Designing a minibinder against Coccomyxa Enhancer of rudimentary homolog

The site on Enhancer of rudimentary homolog from Coccomyxa poses a mixed chemical problem. An exposed strand edge offers backbone hydrogen bonds, while the neighbouring helices present hydrophobic side chains interspersed with charged and polar ones. A binder must pair with the strand and accommodate both kinds of surface. All structures and outcomes described here come from computational prediction, so real binding may differ.

Target sequence: MEKSHTIVLIQRTQAKNSRTFLDYESLSGAVDGICALFERDLKEKYPHQRELTYDVQQLFTWLDRLHDLSALVFDARLTAYLPFNKAWVKEKMLKQLQRQAGVR

Starting binder, 88 residues: MIEELLKKLDEAASNEDKKELEKVIEELIKEADEDDKEFLEDILEQIRNYSLQRTVREGDGSFVPFGFSINWSKIRKFVKFIKKILNQ

The predicted pose of the binder on its target:
């Protein structure tokens, strides 16, 4: 599942024209991509900051403000995409960030 | 028993030993009454899962990964709160 093709479905606001999707070669890449979207929003909010620090709670608060977020993850055994909600995506994001940090 | 665990809690926080801190809170949960268990479990989740910080820095027009850290200020506030509640 970590290396499965993953499609992230996002609706940023209530407006239907804010719907988009992003595809990634892996769940790991999808998590990195979602973090990058948040970090881009941070850059727009703080355009003169060369370095920013945020915690997981700020990231998840940002995710909760999105009108909608879900993922479709390819399962090779089923030859099908499985749908997952925001709570599942948050859990995978936390695990990946912890692994990247080398949390003991 | 609780007094000893609170001393260990202070020591783990002072040493910035997050893994030991989590273990001590788990032991406090085993010793606690039902109301305190829920409170301690919530704090444990905050320390375990939500104290992680990520730092990004400016690269080619966007932010790129730079590093990670643990929000020990946040953790120390939770340690003080545990002591306040359990020392009543």
């Amino acid at each position: 599942m970590e290396k499965s093709h993953t499609i992230v479905l996002i609706q940023r606001t209530q407006a239907k024209n804010s719907r988009t999707f992003l595809d990634y070669e892996s769940l790991s890449g999808a998590v990195d991509g979602i973090c990058a979207l948040f970090e881009r929003d941070l850059k727009e909010k703080y355009p003169h900051q060369r370095e920013l620090t945020y915690d997981v709670q700020q990231l998840f608060t940002w995710l909760d403000r999105l009108h909608d977020l879900s993922a479709l993850v390819f399962d090779a055994r089923l030859t099908a995409y499985l749908p997952f909600n925001k709570a599942w995506v948050k859990e995978k994001m936390l695990k990946q960030l912890q692994r990247q940090a080398g949390v003991r | 028993m609780i007094e000893e665990l609170l001393k260990k809690l202070d020591e783990a926080a002072s040493n910035e030993d997050k893994k030991e801190l989590e273990k001590v809170i788990e032991e406090l949960i085993k010793e606690a009454d039902e109301d305190d268990k829920e409170f301690l479990e919530d704090i444990l989740e905050q320390i375990r899962n939500y104290s992680l910080q990520r730092t990004v820095r400016e690269g080619d027009g966007s932010f790129v990964p730079f590093g990670f850290s643990i929000n020990w200020s946040k953790i120390r506030k939770f340690v003080k709160f545990i002591k306040k509640i359990l020392n009543q």

In the starting model, the binder's first strand pairs with the target strand spanning E51 to D55. The binder's third helix and second strand meet the surrounding helices. Each mutant is made from, and compared with, the best design so far, called the incumbent. Mutations always refer to the binder.

1. L52→F ranks lower than the starting design. In the binder's first strand, leucine makes a backbone hydrogen bond to target V56 and rests against target V56, L97, Q98 and A101. Phenylalanine retains the bond but loses the packing with V56 and L97. Its flat, rigid ring probably fits this hydrophobic patch less well than the branched leucine does.

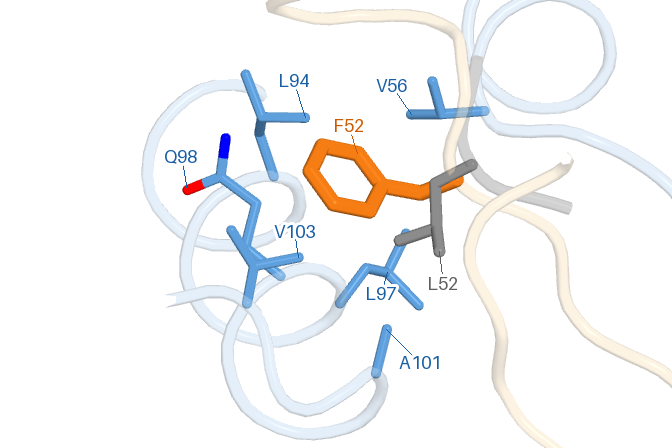
L52→F is shown with target V56, L97, Q98 and A101, with the old side chain gray, the new one orange and target residues blue. These views use one predicted model apiece and draw its polar contacts as dashes; some don't hold up in repeat predictions, and the text doesn't count them.

2. E22→V leaves computed binding essentially unchanged. This position in the second helix has no steady contact with the target as either glutamate or valine, which is consistent with its tolerating the loss of a charge. The incumbent stays.

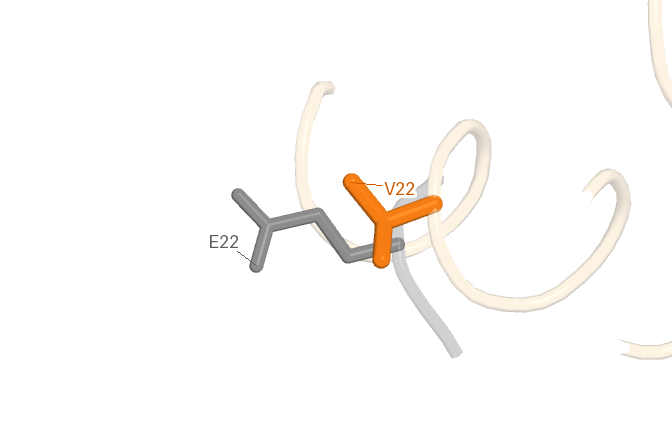
E22→V is shown with no target residue near enough to draw.

3. With E58→D + F63→V, computed binding goes down. The shorter aspartate in the first strand keeps its backbone bond to target R50 but loses the salt bridge to target K43. In the second strand, F63 lies against target E39, L42, K43 and L52, whereas valine makes no steady contact. Both mutations shorten a side chain that reaches the target, and either could account for the decline.

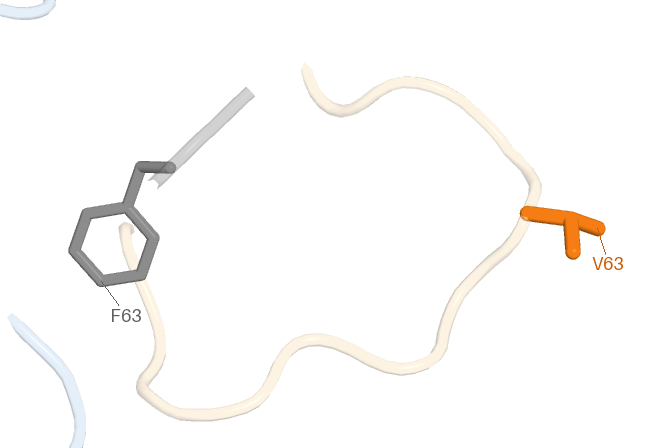
F63→V is shown with the old binder laid onto the new pose and no target residue within drawing range.

4. R48→Q ranks about level with the incumbent and is not kept. At this position in the third helix, both residues hydrogen-bond to target Q98 through the binder's backbone. Such a bond needs no particular side chain, which may explain why the exchange matters so little.

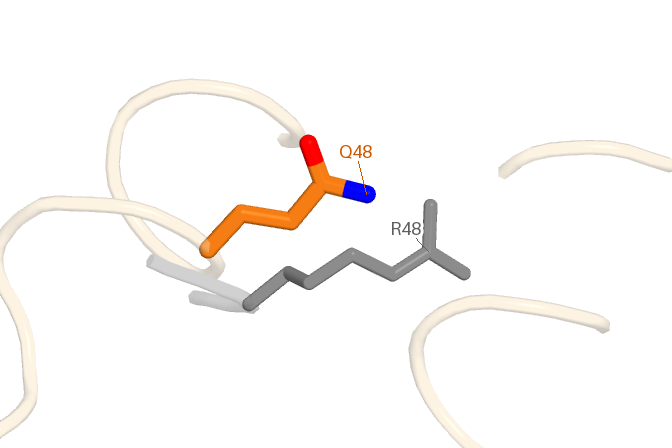
R48→Q appears without any target residue close enough to include.

5. K19→D makes no appreciable difference to the ranking. Lysine in the second helix touches target R104, while aspartate has no steady partner. Reversing the charge near an arginine might seem attractive, but no salt bridge forms, and the original contact appears dispensable.

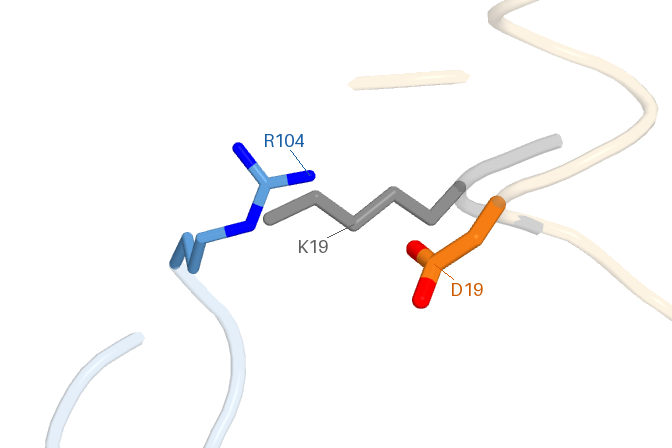
K19→D is shown beside target R104.

6. Y50→F + F68→V ranks higher and becomes the incumbent. Position 50, in the third helix, loses its hydroxyl and moves from target V56 and F60 to target Q57 and F60. In the second strand, valine touches the same target residues as the larger phenylalanine: L97, Q100 and A101. Elsewhere, binder R54 gains packing with target C35 and a hydrogen bond to target Y54, though it leaves target L97, and binder K74 forms a salt bridge with target D55. The gain may reflect this wider adjustment, and neither mutation can be credited alone.

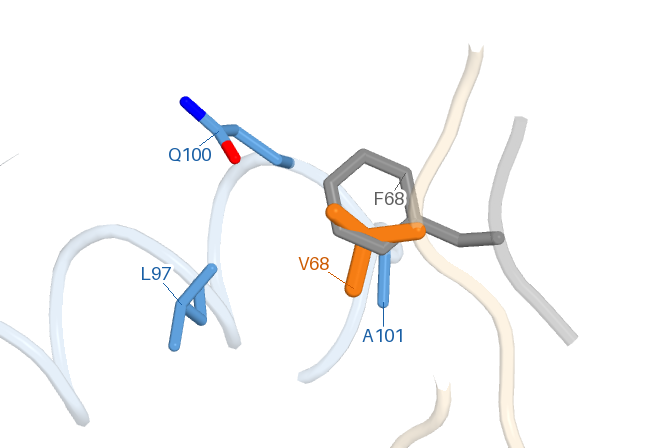
F68→V is shown against target L97, Q100 and A101.

7. Computed binding goes down with F63→K. The incumbent's ring lies against target E39, L42, K43, Q49 and L52, but lysine holds no steady contact, even with the acidic E39. Binder V56 also loses its packing with target L52. This single mutation suggests that the patch favors a broad nonpolar surface, which a flexible, charged chain supplies poorly.

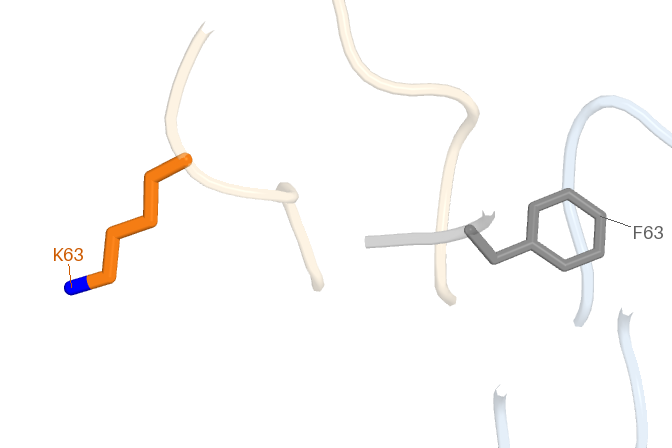
F63→K is shown with the old binder superimposed on the new pose and no target residue near enough to draw.

8. I70→L neither raises nor lowers the rank appreciably. Both isomers touch target V103 from the second strand, so this hydrophobic contact seems indifferent to where the side chain branches. Isoleucine remains.

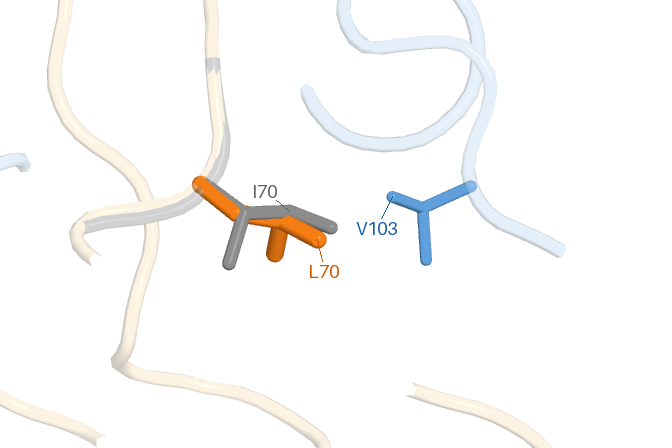
I70→L is shown next to target V103.

9. For V68→I, computed binding holds roughly steady. The extra carbon leaves the position against target L97, Q100 and A101, while a hydrogen bond between binder R54 and target Q100 disappears. Either branched residue appears adequate to cover this patch, and valine is retained.

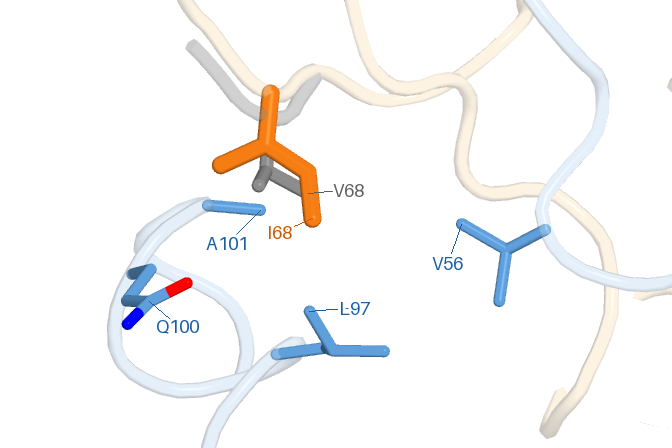
V68→I is shown among target V56, L97, Q100 and A101.

10. With R48→E, computed binding goes up, and the mutant replaces the incumbent. Where arginine offers a backbone bond to target Q98, glutamate packs against target L94 and Q98 and hydrogen-bonds to Q98. The neighbouring binder N49 leaves L94 and gains backbone bonds to target V56 and Q57, although binder F50 loses contact with target F60. The end of the helix seems to settle into a better arrangement. Since glutamine has little effect in mutant 4, on an earlier background, simply removing the positive charge is unlikely to be the whole explanation.

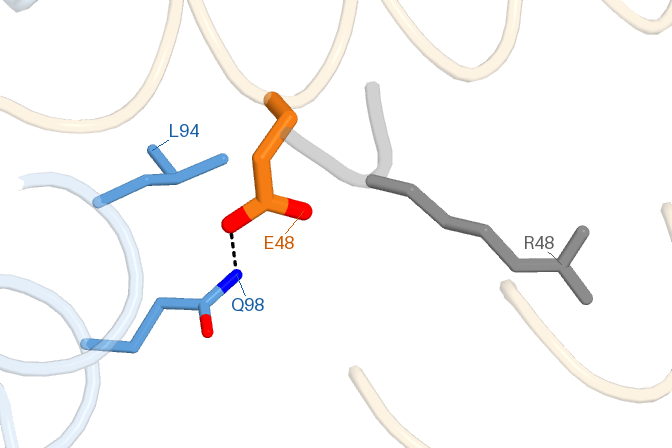
R48→E is shown with target L94 and Q98.

11. N49→A ranks lower. Alanine preserves the third helix's backbone bonds to target V56 and Q57 and still touches Q57, but it lacks asparagine's packing against V56. The side chain therefore appears to contribute something beyond the backbone bonds, perhaps by filling space beside them.

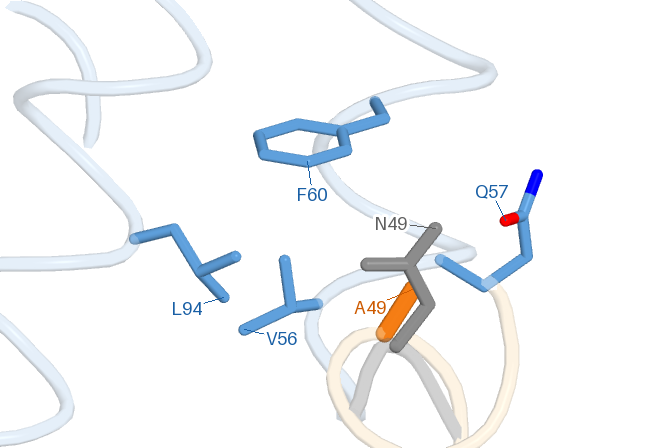
N49→A is shown near target V56, Q57, F60 and L94.

12. E45→M + Q53→N ranks far below the incumbent. Position 45, in the third helix, has no steady target contact before or after. In the first strand, Q53 touches target T53 and D55, while the shorter asparagine reaches only T53. Other losses include the salt bridge from binder R54 to target D32 and the packing of binder E48 on target L94. The small local change does not readily explain so large a fall, and the two mutations' effects cannot be separated.

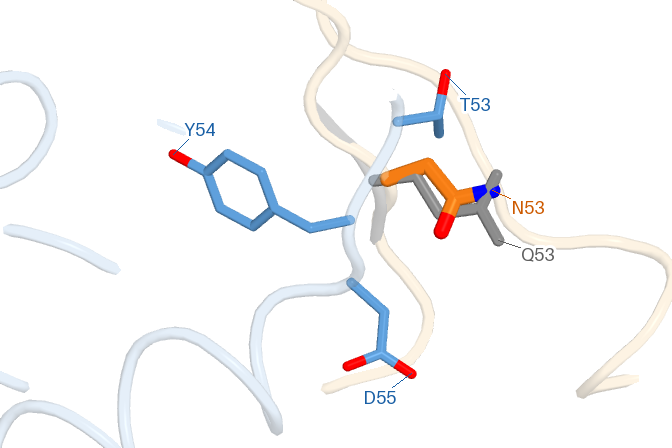
Q53→N is shown opposite target T53, Y54 and D55.

13. Computed binding goes down sharply for R54→F + R57→M, both in the first strand. R54 forms salt bridges with target D32 and E39 and a side-chain hydrogen bond to target Y54. Phenylalanine keeps the backbone pairing and packs against target Y54, V56 and L97, but gives up those polar interactions. Methionine still touches target E51 but cannot reproduce the salt bridge of R57. Binder N49 also loses its backbone bonds to the target. Added hydrophobic contact apparently fails to compensate, although the share of each arginine is unknown.

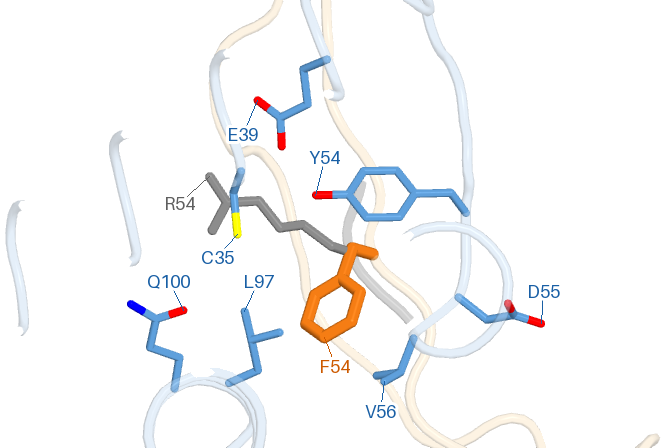
R54→F is shown surrounded by target C35, E39, Y54, V56 and L97.

14. N49→S also ranks below the incumbent. Serine keeps the backbone bonds to target V56 and Q57 and adds a hydrogen bond to Q57, but loses asparagine's packing against both. Taken with the alanine mutant, this suggests that side-chain size and shape matter here, and that polarity alone is insufficient.

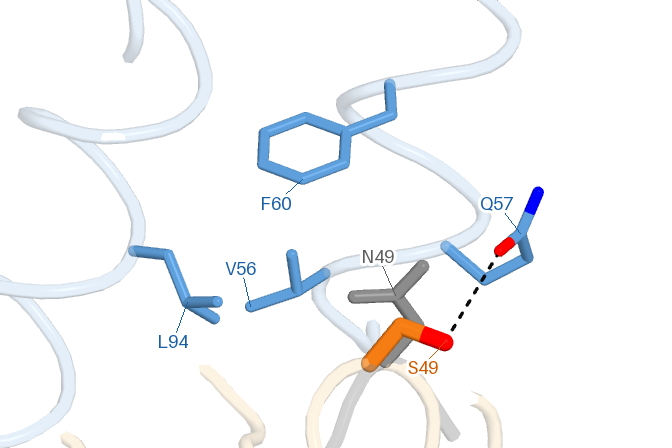
N49→S is shown alongside target V56, Q57, F60 and L94.

15. K19→D, now made on the current incumbent, again ranks about the same. Lysine and aspartate each only graze target R104. The agreement across two backgrounds supports the view that this position is peripheral to the interface.

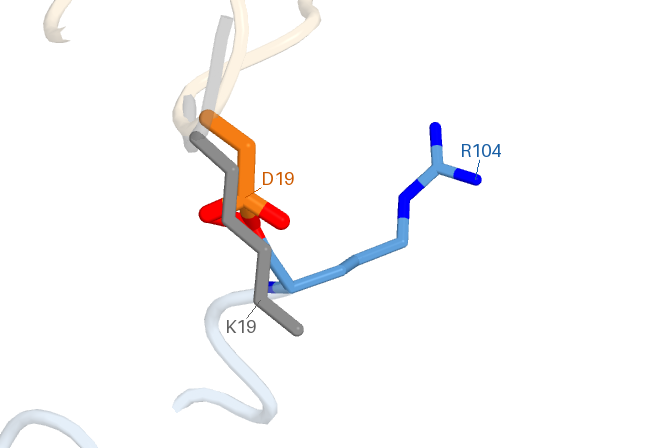
K19→D is shown with target R104 nearby.

16. With N49→A + F63→L, computed binding goes down. Alanine keeps its backbone bonds but packs against neither target V56 nor Q57. Leucine at position 63 still touches target E39 and K43, yet loses target L42, Q49 and L52. It covers less of the patch than phenylalanine does, but N49→A lowers the rank by itself, so the cost of leucine remains uncertain.

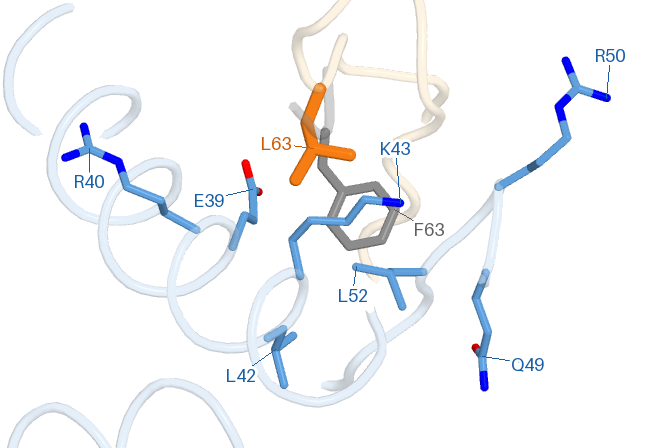
F63→L is shown facing target E39, L42, K43, Q49 and L52.

The best design overall is mutant 10, which carries R48→E + Y50→F + F68→V. It ranks higher than the starting design, and its interface is predicted with confidence.

Final binder: MIEELLKKLDEAASNEDKKELEKVIEELIKEADEDDKEFLEDILEQIENFSLQRTVREGDGSFVPFGVSINWSKIRKFVKFIKKILNQ

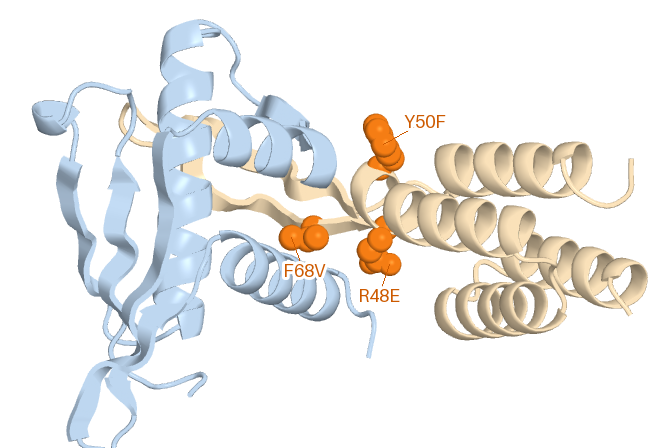
The final complex is shown with the target in pale blue, the binder in pale orange and the side chains that differ from the start as orange spheres.

For this target, the predictions favor a binder strand that bonds to the backbone of target R50, L52, Y54 and V56 and carries complementary charges. In the final model, binder R54 meets target D32 and E39, binder R57 meets target E51, and binder E58 meets target K43, with binder K74 reaching target D55 from the fourth helix. The strand's charges are tested only in double mutants, so their individual importance is unresolved.

Around this strand, the predictions favor leucine at binder position 52 against target V56 and L97, and phenylalanine at 63 across target L42 and L52. Valine or isoleucine serves at 68, near target L97 and A101. In the third helix, glutamate is preferred at 48 beside target L94 and Q98, and asparagine at 49 beside target V56 and Q57, with phenylalanine at 50 supported only jointly with V68. The changes to avoid are an aromatic ring at 52, small residues at 49, lysine at 63, and combinations that shorten the strand's polar side chains or replace its arginines with hydrophobic residues.